Nanobody variants against a YkuI C-terminal domain-containing protein

The binder covers a helical stretch and two nearby loops on the YkuI C-terminal domain-containing protein from Halalkalibacter wakoensis. The helical part mixes leucine, isoleucine and valine with polar and charged side chains, and each loop carries an acidic residue. The binder is a 113-residue nanobody. All structures and outcomes here come from a predictive model, and none has been measured.

Target sequence: MESQFTLTNELTTQLKQTMKTISPDDTFDEMIRKVATDCDRYAFRIYVCDAEGFQQSSNAEKSQDNKWVLIEEGRFKNWSWRPYFLENIVRMNIEKRGFLSDLYTDIERDERIRTYSYPITDNLFLFLDIPYNYLFEQEGLL

Starting nanobody: DVQLVESGGGLVQPGGSLRLSCAASESLATMPFMAWYRQGPGEQRELVAVILRTGNEFYADSVKGRFTISRDNAKNMVYLLMSNLRPEDTAVYYCNRLGRDPWGQGTQVTVSS

Backbone model:
Amino acid sequence: MESQFTLTNELTTQLKQTMKTISPDDTFDEMIRKVATDCDRYAFRIYVCDAEGFQQSSNAEKSQDNKWVLIEEGRFKNWSWRPYFLENIVRMNIEKRGFLSDLYTDIERDERIRTYSYPITDNLFLFLDIPYNYLFEQEGLL
Amino acid sequence: DVQLVESGGGLVQPGGSLRLSCAASESLATMPFMAWYRQGPGEQRELVAVILRTGNEFYADSVKGRFTISRDNAKNMVYLLMSNLRPEDTAVYYCNRLGRDPWGQGTQVTVSS
Repeated sequence: MESQFTLTNELTTQLKQTMKTISPDDTFDEMIRKVATDCDRYAFRIYVCDAEGFQQSSNAEKSQDNKWVLIEEGRFKNWSWRPYFLENIVRMNIEKRGFLSDLYTDIERDERIRTYSYPITDNLFLFLDIPYNYLFEQEGLL
Repeated sequence: DVQLVESGGGLVQPGGSLRLSCAASESLATMPFMAWYRQGPGEQRELVAVILRTGNEFYADSVKGRFTISRDNAKNMVYLLMSNLRPEDTAVYYCNRLGRDPWGQGTQVTVSS
């Protein structure tokens, strides 16, 4: 519990800094490349969705050799079916801050993950998928 | 564009109740959520309640326990039941898809003794 609080604070701090480097002229794919660089130690998959769950960017994903690649196929997905997606959208609209989800099973990888959601605008949101073992490796307690 | 028409507002005494209605021009069954907002005099619109397609409900802290959002997909209607009304609930109330244009006319709720 304390380590999840620390992770949330670290991600909030990092993303506030990263957003200052984003130009209004940047595409969403250019934005997620910058986020991938700055959040490399936290995330393995990064994408942007609107409030209704329609993905607006490619997926930035770490390959097996730990290099980031953009995967355009994600641009047509809708994520509104995920248990925490719409709830986090609503919470971000109310509280104006990012939220870290509880562990859930990622259907594509069949692995447990957490997702950090961050408000870019009232209708655009950034999502960072974080592997289960991140907290284990950082804490040394799992 | 989805057209949303609010109704059911009025003048009510403190402690009273009122039910607002929102008629949608398109099927609610495909919408992930519907929301009620309110705007007091000289204030920005604020989110009051949200109902998800799954039926889950969320409320601003200022209205928790007093307001209930609901939807009737067969009638294409969203409702806001307001109980134990206070003068600070006085506002124009709007239903909307989480801040998306266009907005309806809203319906005025006035809580006054």

Numbering runs sequentially along each chain, without an antibody numbering scheme, and residues belong to the binder unless marked as the target's. The helical part of the site comprises target L86, E87, I89, V90, R91, N93 and I94, and the loops supply target A51, E52, D122 and N123. Each variant is made from the baseline, the best design so far, and compared with it.

The first variant is L52R/R53Y/Y59S, all in CDR2. L52 rests against target L86, while R53 grazes target S80 and Y59 grazes target I94. The calculation strongly disfavors it, and the nanobody cannot be placed reliably. Putting a charge against a hydrophobic leucine is a plausible cost, though the three mutations cannot be separated.

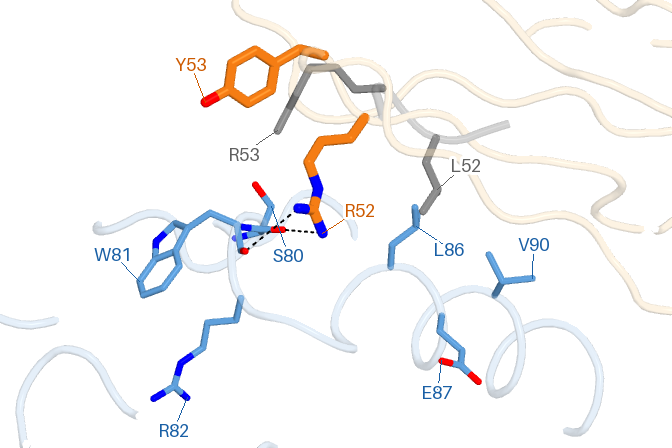
L52R and R53Y near target S80, L86, E87 and V90, with old side chains in gray, new ones in orange and target residues in blue. Here and below, any dashes link polar atoms that lie close in one sampled model; only those that persist from model to model count as bonds in the text.

F33M/L52K/F58H changes three nonpolar contacts. F33 in CDR1 lies against target A51 and L86, L52 against target L86, and F58 in CDR2 against target E87 and V90. This variant ranks far lower, with no dependable binding geometry. Lysine and histidine make the contact surface more polar and methionine gives up a rigid ring, which together may leave the helix poorly covered.

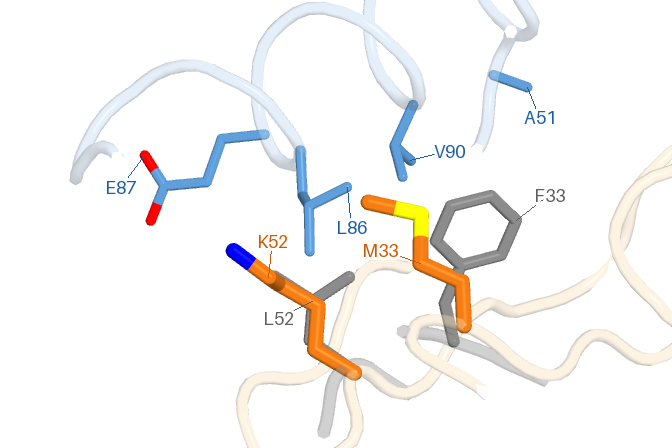
F33M and L52K overlaid on the baseline pose, with target A51, L86, E87 and V90.

T30R/P32I lies in CDR1, where T30 has no lasting contact with the target and P32 sits against target E52 and L86. The pair is favored by the calculation and becomes the baseline. I32 keeps both of the proline's partners, R30 makes no stable contact, and the unchanged F33 now also presses on target V90. Replacing the constrained proline with a branched hydrophobic residue may let the loop settle more snugly, although a contribution from R30 cannot be excluded.

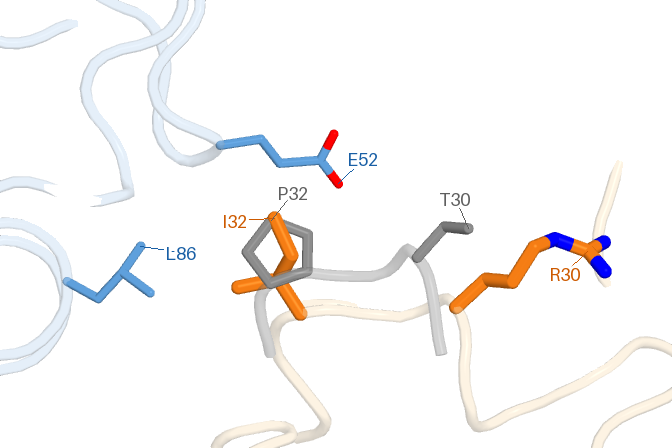
P32I and T30R with target E52 and L86.

In M31S/L52F/F58W, the CDR1 mutation removes a methionine with no regular target partner. L52 now only brushes target L86 and V90, and F58 still leans on target E87 and V90. The result ranks far below the baseline, and its placement is uncertain. Both CDR2 replacements are hydrophobic but larger, so crowding against the helix is one possible explanation.

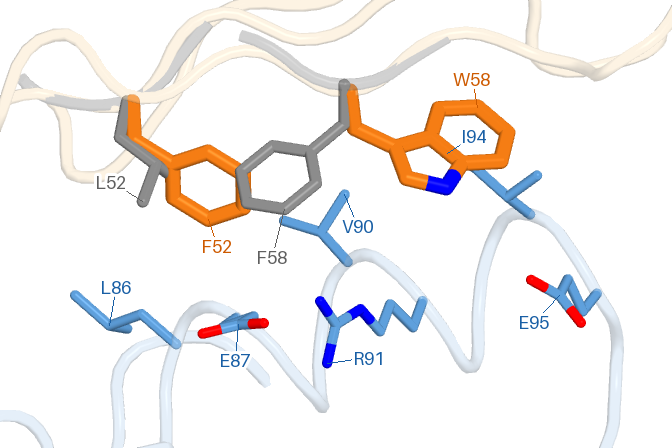
F58W and L52F overlaid on the baseline pose, near target L86, E87, V90, R91 and I94.

F33A/V50D/F58L alters three residues around target V90. F33 spans target A51, L86, I89 and V90, V50 in CDR2 meets target V90, and F58 covers target E87 and V90. The calculation disfavors this combination by a wide margin and finds no trustworthy pose. Alanine probably leaves a gap where the ring was, and aspartate would bury a negative charge against a valine.

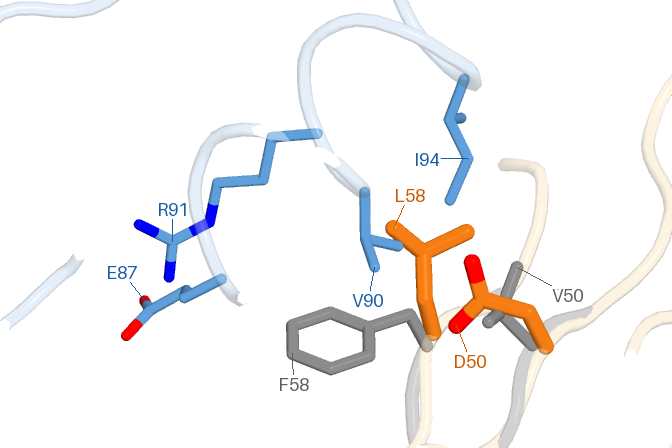
F58L and V50D overlaid on the baseline pose, with target E87, V90, R91 and I94.

L28I/F58L pairs a CDR1 position that makes no consistent contact with the same replacement of the ring over target E87 and V90. The ranking is essentially unchanged, and the baseline stays. I28 also stays clear of the target, while L58 keeps both contacts and adds target R91. An aromatic ring thus appears dispensable at 58, which points toward F33A or V50D as the trouble in the previous variant.

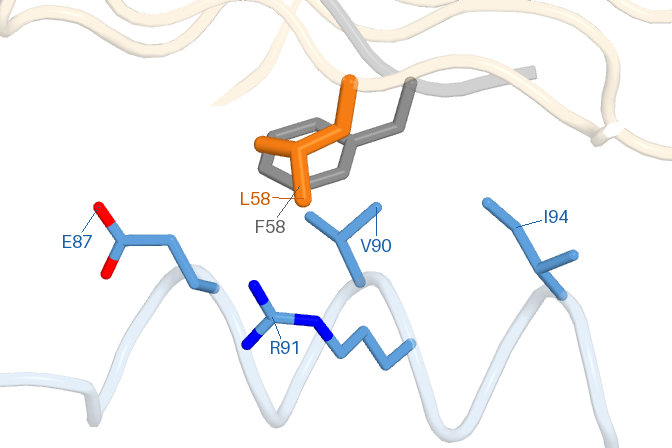
F58L with target E87, V90, R91 and I94.

F33L/Y59R/R100G touches all three CDRs. F33 covers target A51, L86, I89 and V90, Y59 skims target I94, and R100 in CDR3 forms a salt bridge with target E52. It ranks much lower, and the model cannot settle on a complex. Glycine cannot form the salt bridge, and leucine may be too small to span the ring's patch; either could matter.

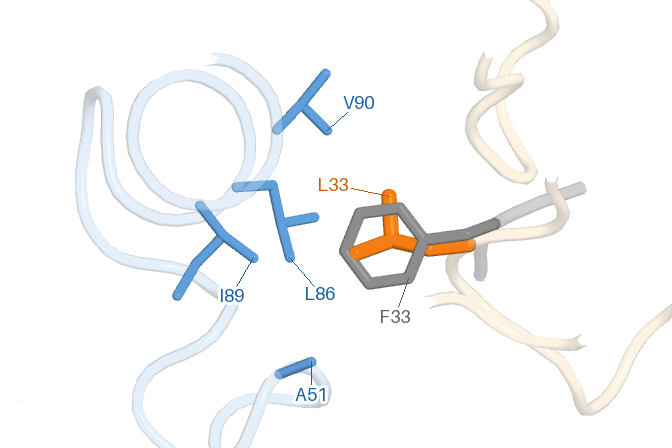
F33L with target A51, L86, I89 and V90.

E57T/F58L replaces two CDR2 neighbors: E57, which has no persistent target contact, and F58, over target E87 and V90. This pair is disfavored by the calculation. L58 again reaches target E87, V90 and R91, and T57 gains no partner. Since F58L was tolerated alongside L28I, E57T is the likelier cause, but the contacts do not show why.

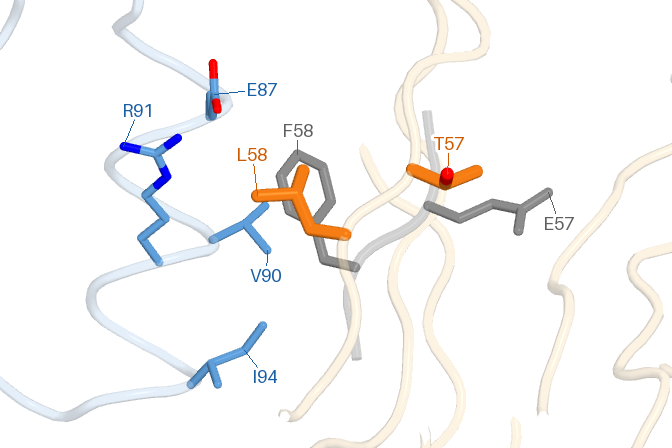
F58L and E57T with target E87, V90, R91 and I94.

N56S/F58L combines the substitution over target E87 and V90 with another CDR2 mutation. N56 hydrogen-bonds to target E87 in the starting design but has no stable contact in the current baseline. The variant ranks lower. S56 just grazes target E87, and L58 meets target E87 and V90 without reaching target R91. The shorter serine may support this part of the loop less well than asparagine.

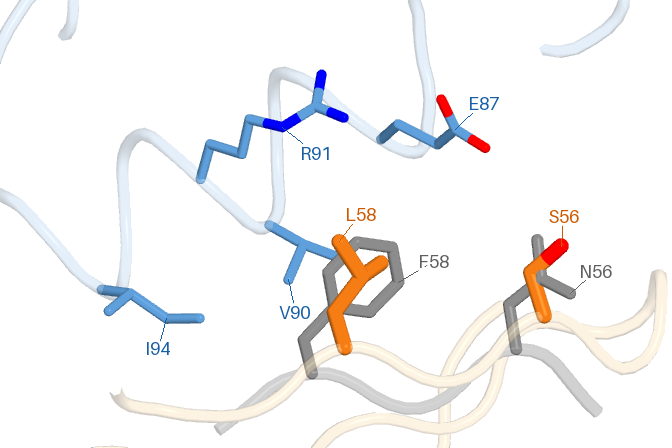
F58L and N56S with target E87, V90, R91 and I94.

F58Y/R97Q/L98S adds a hydroxyl to the ring over target E87 and V90 and changes two CDR3 residues. R97 forms a salt bridge with target E52, and L98 rests on target N93. The calculation heavily disfavors the set, leaving no credible pose. Serine would give up much of the leucine's packing, the hydroxyl may fit poorly, and glutamine loses the charge pairing, but their separate effects are unknown.

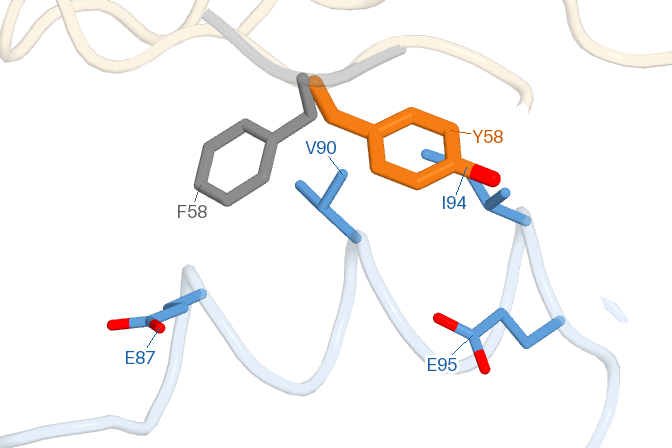
F58Y overlaid on the baseline pose, with target E87, V90, I94 and E95.

F33M/L52M/F58H returns to the ring covering target A51, L86, I89 and V90, the leucine lightly touching target L86 and V90, and the ring over target E87 and V90. It falls far lower in the ranking, with the binding mode unresolved. The earlier variant with lysine at 52 fared similarly, so that charge was probably not its only problem. The shared F33M and F58H remain suspects.

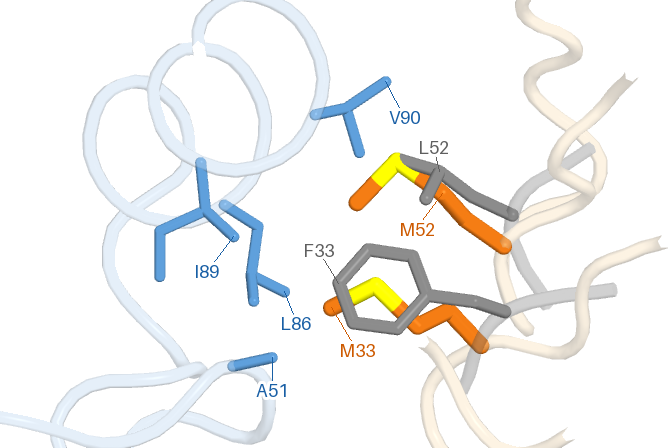
F33M and L52M with target A51, L86, I89 and V90.

F33H/F58M/R100F replaces the two phenylalanines that meet at target V90, along with the arginine paired with target E52. The calculation ranks it far lower and gives no reliable placement. Histidine keeps a flat ring at 33 but is smaller and more polar, which likely suits the hydrophobic patch poorly. Phenylalanine at 100 also cannot complement the glutamate's charge.

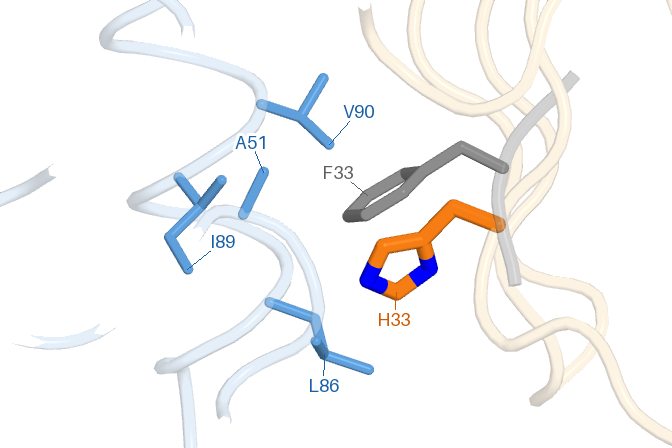
F33H with target A51, L86, I89 and V90.

F58L/R97M/G99N changes the ring over target E87 and V90, the R97 salt bridge to target E52, and a CDR3 glycine with no steady partner. The variant ranks higher, and all three mutations pass into the baseline. L58 contacts target E87, V90 and R91, M97 has no lasting contact, and N99 hydrogen-bonds to target D122. F58L brought no gain in its earlier pairings, so the CDR3 changes may be responsible, perhaps through the new bond. The salt bridge from 97 appears expendable while R100 still pairs with target E52, which makes its loss a weaker explanation for F58Y/R97Q/L98S.

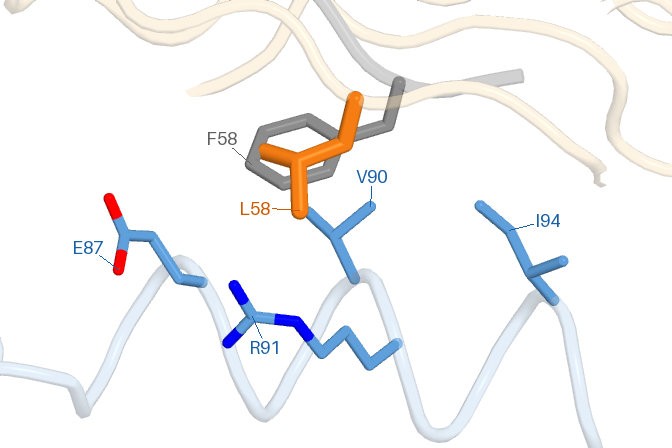
F58L with target E87, V90, R91 and I94.

M31I/T54S/R100K changes two residues without regular target contacts, in CDR1 and CDR2, and the arginine that bridges to target E52. The calculation favors it, and it becomes the baseline. K100 preserves the salt bridge, I31 and S54 gain no partners, and N99 loses its hydrogen bond to target D122. The contacts do not explain the gain, but they suggest that either basic side chain can serve at 100 and that the N99 bond is not essential.

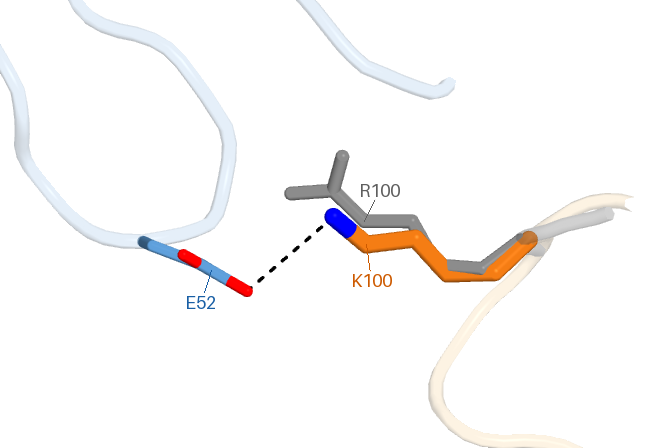
R100K with target E52.

I32H/L98M/N99K replaces I32, against target E52 and L86, L98, against target N93, and N99, which now only skims target D122 and N123. It is strongly disfavored by the calculation, and the nanobody's position is left in doubt. Although lysine might in principle pair with target D122, a polar ring at 32 and a more flexible chain at 98 could disturb the existing packing.

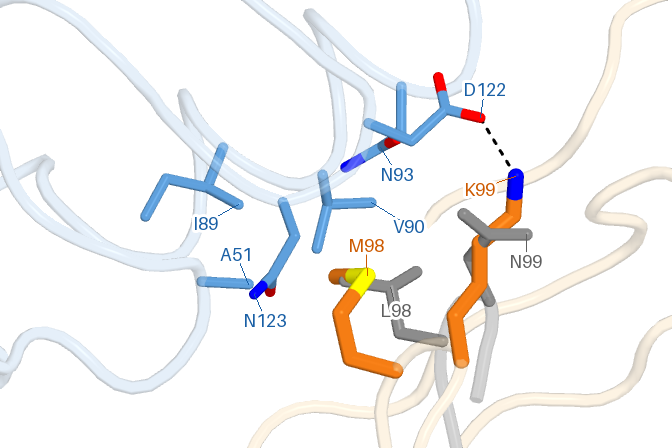
L98M and N99K near target V90, N93, D122 and N123.

In N56F/L58I/L98Q, the original asparagine is once more hydrogen-bonded to target E87, L58 lies against target E87, V90 and R91, and L98 meets target N93. The variant ranks far lower and yields no convincing complex. Phenylalanine cannot make the side-chain hydrogen bond, isoleucine branches closer to the backbone, and glutamine makes 98 polar. Any of these could contribute.

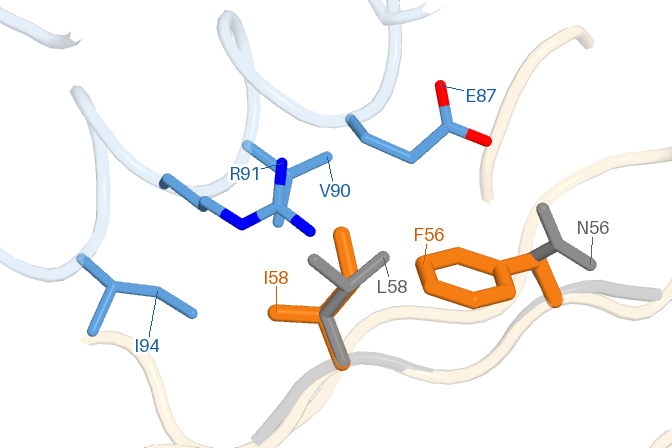
L58I and N56F overlaid on the baseline pose, with target E87, V90, R91 and I94.

The best design overall carries T30R/M31I/P32I/T54S/F58L/R97M/G99N/R100K. It ranks far higher than the starting nanobody, and its predicted interface is moderately confident.

Final nanobody: DVQLVESGGGLVQPGGSLRLSCAASESLARIIFMAWYRQGPGEQRELVAVILRSGNELYADSVKGRFTISRDNAKNMVYLLMSNLRPEDTAVYYCNMLNKDPWGQGTQVTVSS

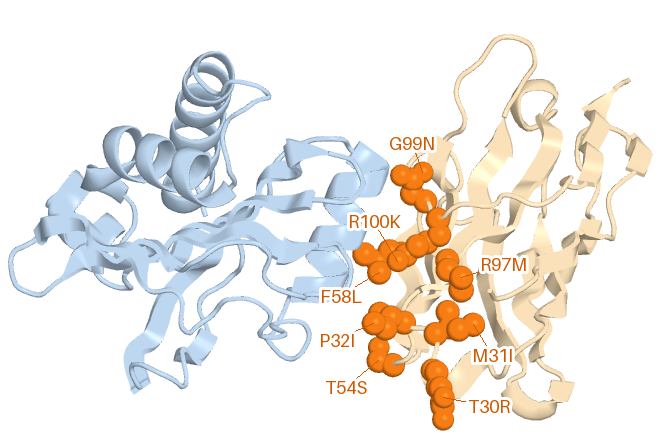
The final complex, with the target in pale blue, the binder in pale orange and side chains that differ from the start as orange spheres.

For this target, the predictions favor a compact hydrophobic surface over target L86 and V90, with polar partners at its edges. F33 spans target A51, L86, I89 and V90, flanked by I32 on target E52 and L86, V50 on target V90, and L52 on target L86 and E87. Position 58 accepts phenylalanine or leucine over target E87 and V90. L98 rests on target N93, and framework L47, never varied, covers target N93 and I94. At the edges, the favored designs keep asparagine at 56, which can hydrogen-bond to target E87, and lysine or arginine at 100 for target E52. A second positive charge at 97 appears unnecessary.

The predictions argue against putting charged or polar side chains into the hydrophobic center, enlarging 52 and 58 together, or removing the charge at 100. Every variant that replaces F33, L52 or L98 ranks far lower. Because each of those carries several mutations, keeping these residues is a reasonable precaution, with no single one shown to be indispensable.